Side-chain edits in a minibinder against a CBS domain protein

The target is a CBS domain-containing protein from Gammaproteobacteria: MKSVKVSDYMTRYPVIFTTQMTIEKAVEELLRSQQRGGPVVNAQQRVVGFLSEQDCLAAMLRATYHQEQSALVEDCMTTPVLTVRSDMSILDLAEQMQVNKPKLYPVIDENNRLTGLIGRSEVLRAMDLCLGDGYRRGGG

The starting binder has 72 residues: SDDDYDYYMALMVAATREAAESYSGGIEVKVIDISSSGKEATLHYKDGSSVTVPAADFDARVEAALRRLRAQ

Folding the sequences together gives this model.
């Protein structure tokens, strides 16, 4: 079996939010990108949270019922956030994704900067390509 | 649920936070950095401190916290 890394299969250009972004702008970005959530970074480009469609929907509902200005991302984002390293093996990440663990991770490089996003679908694709080709061809 | 974003439900976040903060005596955790091998977690706290613990120990604390919260 080939050893493949998180960086080989991660999404390299996730939607990225900043702490001072409004939820209205964040929703615009999610709809435009067709992504379901993304990491939140601070001014130093370090991951500080995660913002999902559900976080945004909840914030929009509250604003609608209370007729308020849109909240900021930092007020609605999820913390703590779990991150994984770009040089982690896909197999090790698959083990990490088991019961009671996140299935979607911001990826950070050796300088602690955000470099991607990886989830269950990317891991499944990697494992299928690394293992499935041999078995599909009868192979060995 | 098959939604990859299930982690961000309040119950899972609460269990993860409780587990991480049990190492610090209650200092708020911001980021949990899983090592390249997957065998260690470095817990970064609001006060700038950090601790590195075996991932298995951290996972066990998350599971215990989740079980406790579900029983309420």
């Amino acid at each position: 079996m080939k050893s493949v890394k998180v960086s080989d299969y991660m999404t390299r250009y996730p939607v990225i939010f900043t702490t001072q972004m409004t939820i209205e702008k964040a929703v615009e970005e999610l709809l435009r990108s067709q992504q379901r959530g993304g990491p939140v970074v601070n001014a130093q480009q370090r991951v500080v949270g995660f913002l999902s469609e559900q976080d945004c929907l909840a914030a929009m509902l509250r604003a609608t019922y209370h007729q308020e200005q849109s909240a900021l991302v930092e007020d609605c984002m999820t913390t703590p956030v779990l991150t994984v390293r770009s040089d982690m093996s896909i197999l090790d990440l698959a083990e990490q994704m088991q019961v009671n663990k996140p299935k979607l991770y911001p990826v950070i490089d050796e300088n602690n900067r955000l470099t991607g996003l990886i989830g269950r679908s990317e891991v499944l694709r990697a494992m299928d390509l690394c293992l499935g080709d041999g078995y599909r061809r009868g192979g060995g | 649920s098959d939604d990859d974003y299930d982690y961000y439900m309040a119950l899972m976040v609460a269990a993860t936070r409780e587990a991480a903060e049990s190492y610090s005596g209650g200092i708020e955790v911001k980021v949990i950095d899983i090592s390249s091998s997957g065998k260690e977690a470095t817990l970064h706290y609001k006060d700038g401190s950090s601790v590195t613990v075996p991932a298995a120990d951290f996972d066990a604390r998350v599971e215990a916290a989740l079980r406790r919260l579900r029983a309420q």

All structures and binding effects here are computed, not measured. At the start, the binder's first strand runs along target V81 to T83, with backbone hydrogen bonds from K30, I32 and I34. Just beyond, binder D33 and S36 meet target R85 and D87. Tyrosines in the binder's N-terminal loop lie against target F50, P102 and L104, while its helices reach target T78 to P80, N100 and K101. Each variant is compared with the parent, the best design so far.

The first variant combines D to K at position 3, I to V at 34 and S to Y at 37, for a large predicted loss. It cannot be placed reliably on the target. Of the three original residues, only I34 had substantial contacts, with target T83, V84 and Q96, but the cause is unresolved.

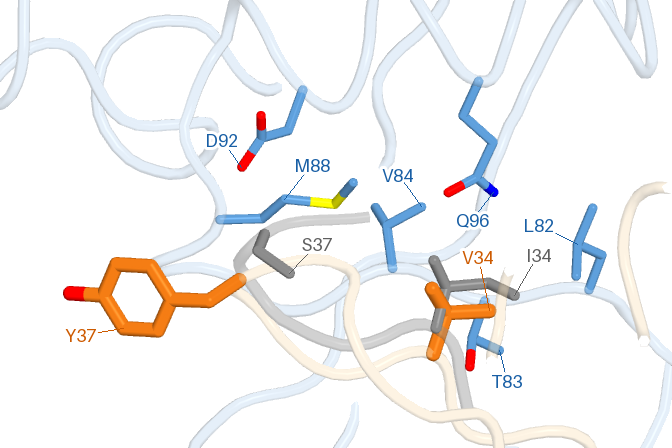
I to V at 34 and S to Y at 37 near target V84, D92 and Q96, with old side chains gray, new ones orange and target residues blue. In every panel, a dashed line is a polar contact in that particular model; some don't hold up in repeat predictions, and the text doesn't count them.

With I to V at position 32, S to K at 37 and E to L at 63, the design underperforms badly in silico. Valine keeps the backbone bonds and the contact with target L82 but no longer reaches P80. The other two positions were marginal, so lost hydrophobic packing is a plausible contributor.

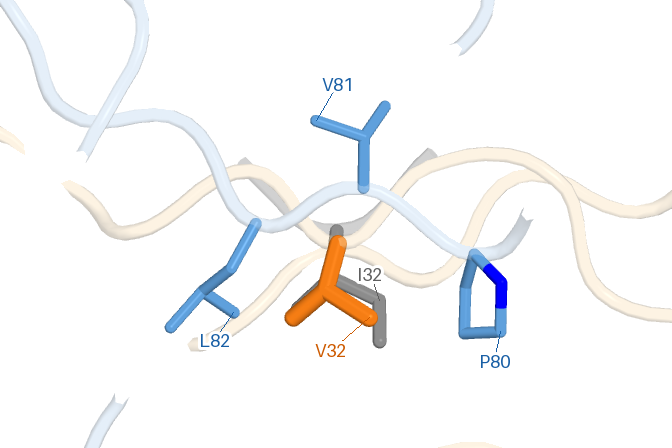
I to V at 32 beside target P80, V81 and L82.

M to S at position 9 with V to I at 31 gives a predicted gain and becomes the parent. Position 9 has no stable contact either way. The longer I31 moves from target V81 to V48, while binder Y7 picks up target F50 and L104, and binder Y8 picks up L82. Better seating of these rings may outweigh binder V13 leaving target T78.

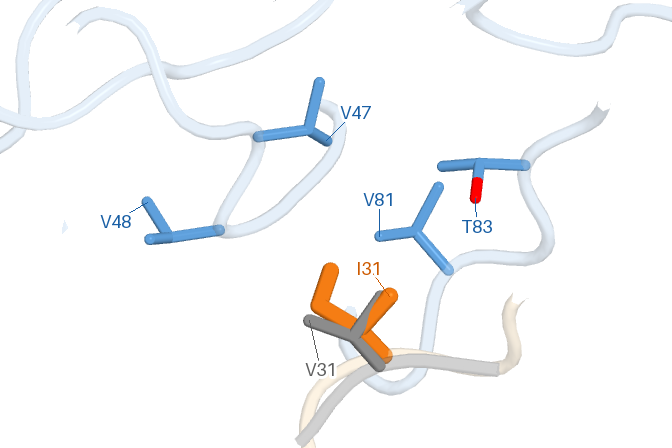
V to I at 31 near target V48 and V81.

Y to D at position 5, M to R at 12 and I to P at 34 are predicted to be very harmful together. No dependable complex emerges. M12 had rested against target N100, and proline lacks the backbone NH used in strand pairing, so there are several suspects.

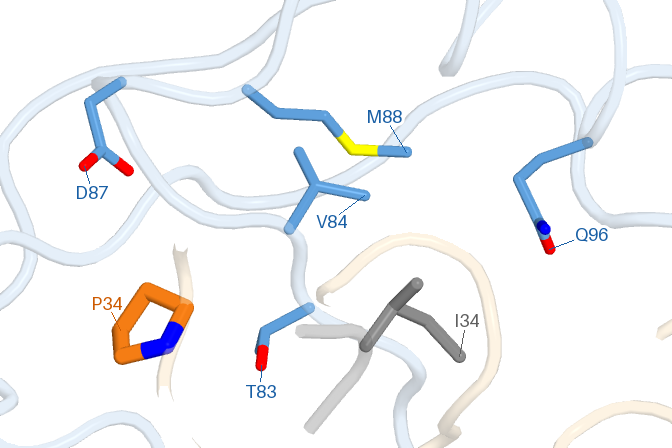
I to P at 34, overlaid on the parent's pose, near target T83, V84 and Q96.

Y to F at position 7 plus I to V at 34 brings a predicted loss. F7 holds target F50 and L104 but gives up P102 and the backbone bond with K103. V34 stays bonded to target T83 but exchanges V84 and Q96 for M88. Both edits are conservative, yet either could loosen the fit.

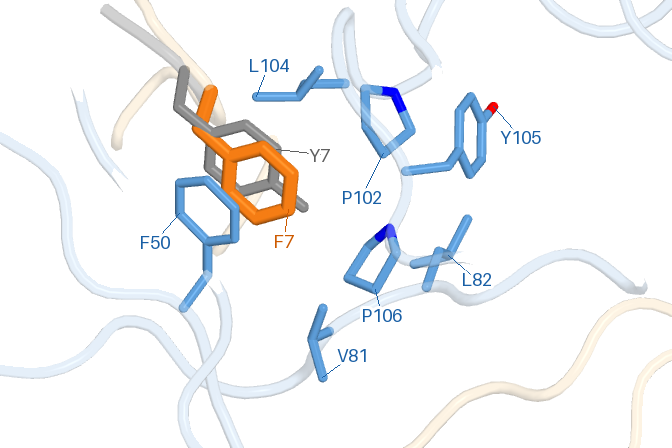
Y to F at 7 among target F50, P102 and L104.

Pairing Y to N at position 5 with I to F at 32 produces a large predicted loss. Residue 5 only grazes the target before and after. F32 retains the isoleucine's contacts and adds side-chain contact with target V81, so the contacts do not explain the drop.

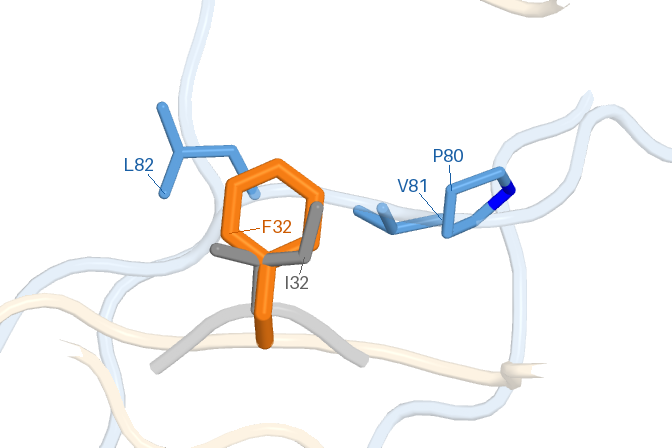
I to F at 32 against target P80, V81 and L82.

G to P at position 38 and R to N at 70 make a variant that falls far below the parent in silico. The backbone hydrogen bond from G38 to target Q96 disappears, as does that from binder S36 to target D87, although binder K39 finds target E95. Proline may distort this loop; R70 had only brushed target N100.

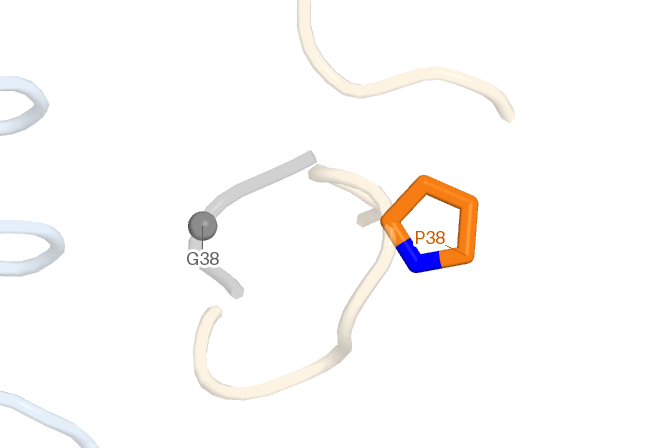
G to P at 38, with the old binder overlaid on the new pose and no target residue close enough to draw.

The combination of D to Y at position 6, S to F at 35 and D to K at 59 is predicted to be very harmful. Its placement is uncertain. D59 had formed a salt bridge with target K101, which lysine could turn into repulsion, while the other edits add bulk at the rim.

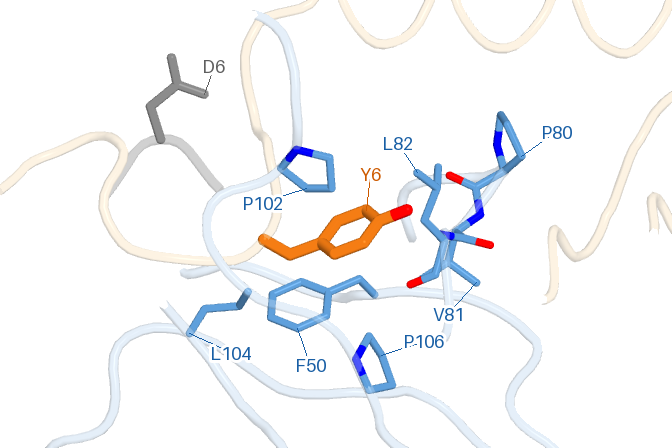
D to Y at 6, overlaid on the parent's pose, with target F50, P102 and L104.

For D to Q at position 2 with I to M at 32, the predicted loss is again large. Glutamine gives up a salt bridge to target K103. M32 still covers target P80 and L82, but binder K30 loses its backbone bond with target V81. A flexible methionine may brace the strand less well than a β-branched isoleucine.

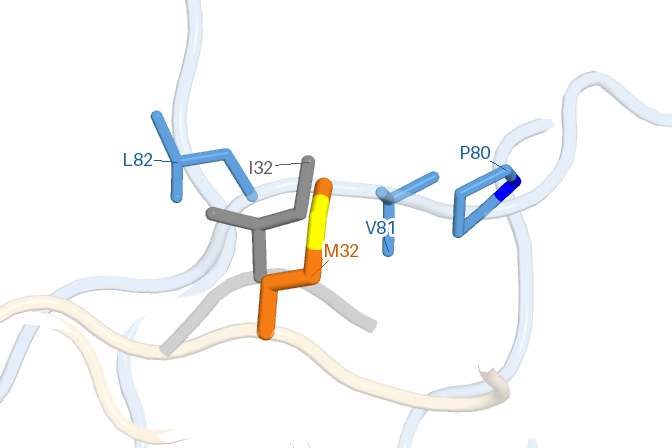
I to M at 32 alongside target P80, V81 and L82.

S to M at position 9, restoring the original residue, and I to H at 31 strongly underperform in silico. The model finds no convincing arrangement. A polar imidazole may be a poor replacement for isoleucine against target V48, though the reversion could also matter.

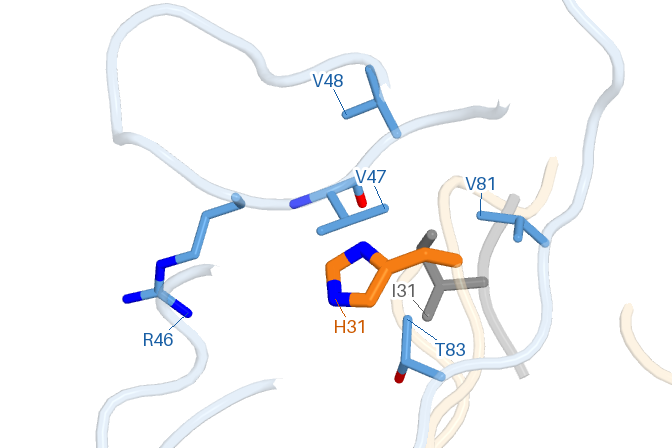
I to H at 31 near target R46, V48 and V81.

Y to S at position 8 with I to P at 34 yields a predicted loss. Serine abandons the ring's contacts with target L82, K101 and P102. P34 touches target T83, V84 and I108, but the backbone bonds from binder residues 30, 32 and 34 all vanish, as though proline had unzipped the strand pairing.

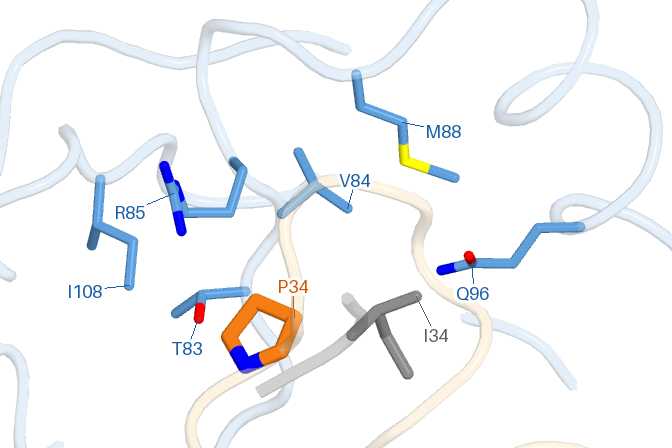
I to P at 34 beside target T83, V84 and I108.

A variant with Y to L at position 5 and S to W at 35 suffers a large predicted loss. Leucine, like the tyrosine, only skims target R36. Tryptophan settles against target R85, but binder G38 loses its bond to target Q96, suggesting that the bulky ring shifts the loop.

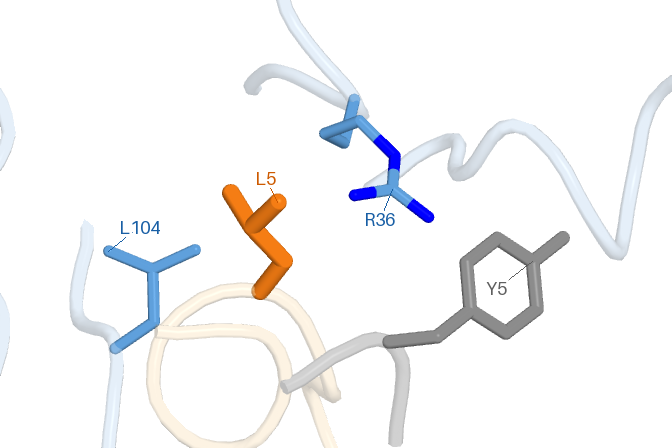
Y to L at 5 near target R36 and L104, with the old binder overlaid on the new pose.

Y to L at position 8, I to Y at 31 and D to Y at 33 are together predicted to be harmless, with no real gain, so the parent stays. L8 keeps target K101 and P102. Y31 lies against target R46 and V48 and hydrogen-bonds to N42, so a ring can fit here. Y33 trades the bridge with target R85 for contact with I108 and N112. These additions may offset two backbone bonds lost at target V81.

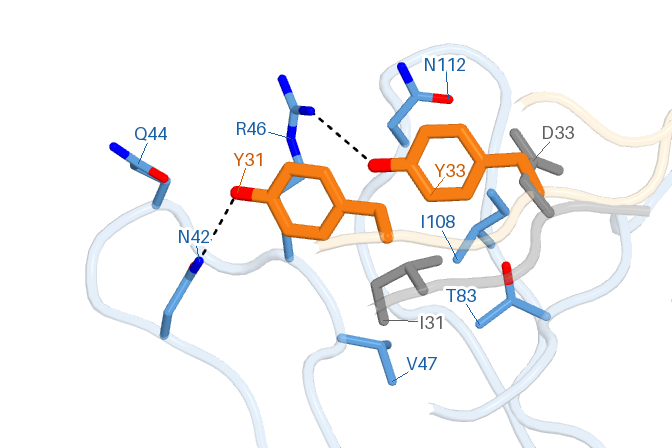
I to Y at 31 and D to Y at 33 among target N42, R46, I108 and N112.

With A to P at position 10, P to S at 54 and L to R at 69, the variant outperforms the parent in silico and replaces it. None of these positions holds a lasting target contact, before or after. Binder D6, however, gains a salt bridge with target R36, while also nearing the like-charged E53. Proline early in the first helix might steer the preceding loop, but no single edit can be credited.

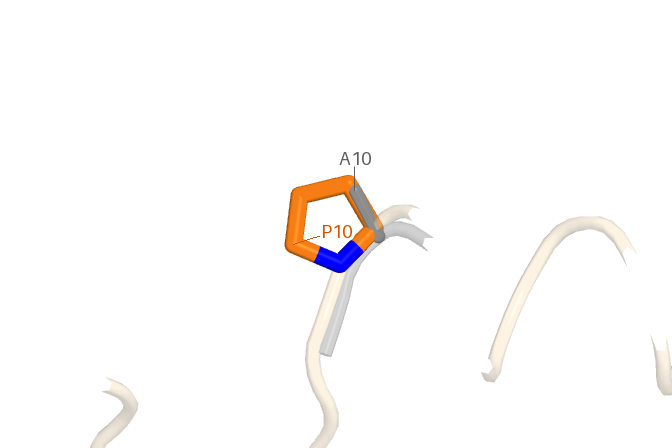
A to P at 10, with no target residue near enough to draw.

Y to H at position 5 and D to I at 33 leave predicted binding about level, and are not kept. Histidine preserves the contact with target Q54 and the backbone bond to K103. I33 replaces the salt bridge with nonpolar contact against target R85 and I108, and binder D6 loses its bridge to target R36. Packing apparently can stand in for charge at position 33.

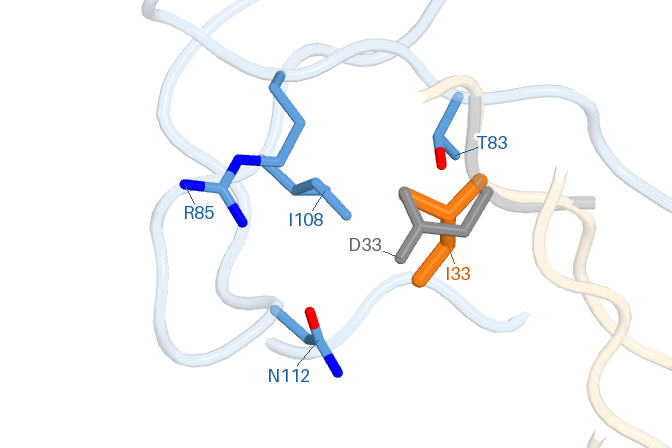
D to I at 33 near target R85 and I108.

D to R at position 6 with S to V at 36 is predicted to be very harmful. D6 had paired with target R36 and hydrogen-bonded with Q54; arginine loses both and brings two positive charges together. V36 touches target R85 and D87 but has no hydroxyl to bond with the latter, and binder D33 loses its salt bridge. Either edit could account for the result.

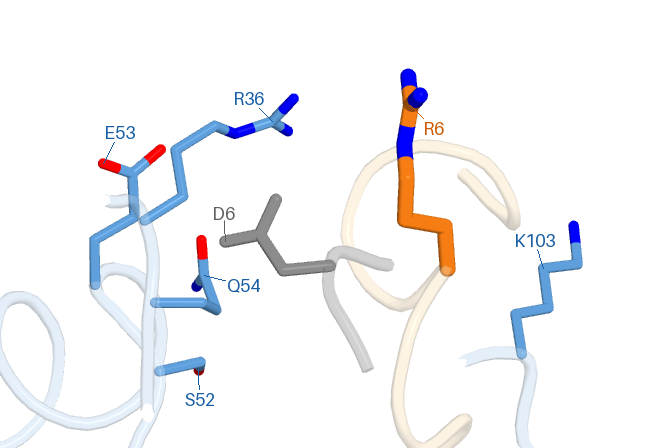
D to R at 6 near target R36, E53 and Q54.

D to K at position 2, Y to M at 7 and S to L at 37 add up to a large predicted loss. Positions 2 and 37 contribute little contact in this parent or the variant. M7 keeps target F50 and P102 but loses T78, L104 and the backbone bond with K103, which makes the missing ring the likeliest cause.

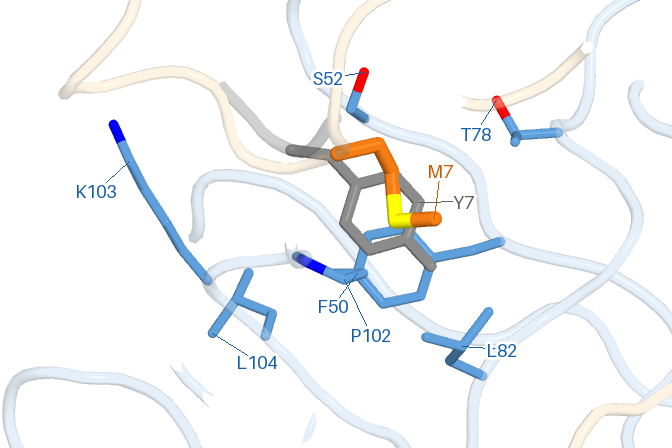
Y to M at 7 among target F50, T78, P102 and L104.

The best design carries M to S at position 9, A to P at 10, V to I at 31, P to S at 54 and L to R at 69. It far outperforms the start in silico, with a confidently modelled interface: SDDDYDYYSPLMVAATREAAESYSGGIEVKIIDISSSGKEATLHYKDGSSVTVSAADFDARVEAALRRRRAQ

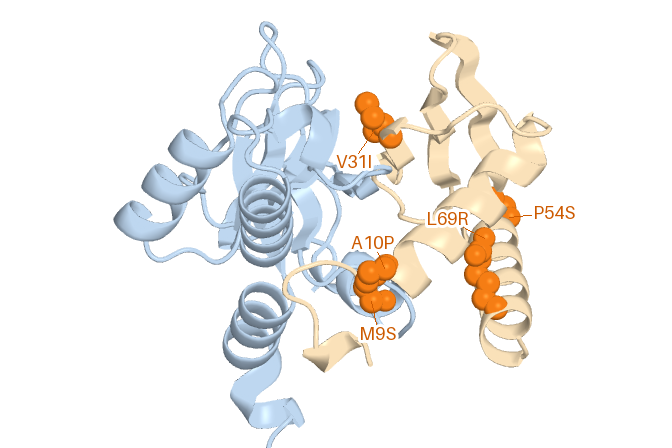
The final complex, target pale blue and binder pale orange, with side chains that differ from the start as orange spheres.

For this target, the predictions favor a binder strand paired with target V81 and T83, with isoleucine at binder positions 32 and 34 covering target P80, L82 and V84. They also favor tyrosine at binder position 7, set among target F50, T78, P102 and L104, and a large hydrophobic residue at 8 against target K101 and P102. Around this core, the preferred binder residues are aspartates at 6 and 59, facing target R36 and K101, and the small S36 and G38, bonding to target D87 and Q96. Binder positions 5, 31 and 33 appear to allow more variety.

The predictions argue against proline at binder position 34 or 38, bulky rings at 35, positive charge at 6 or 59, and even conservative swaps at 7, 32 and 34. Since every variant combined several edits, each of these preferences remains an inference.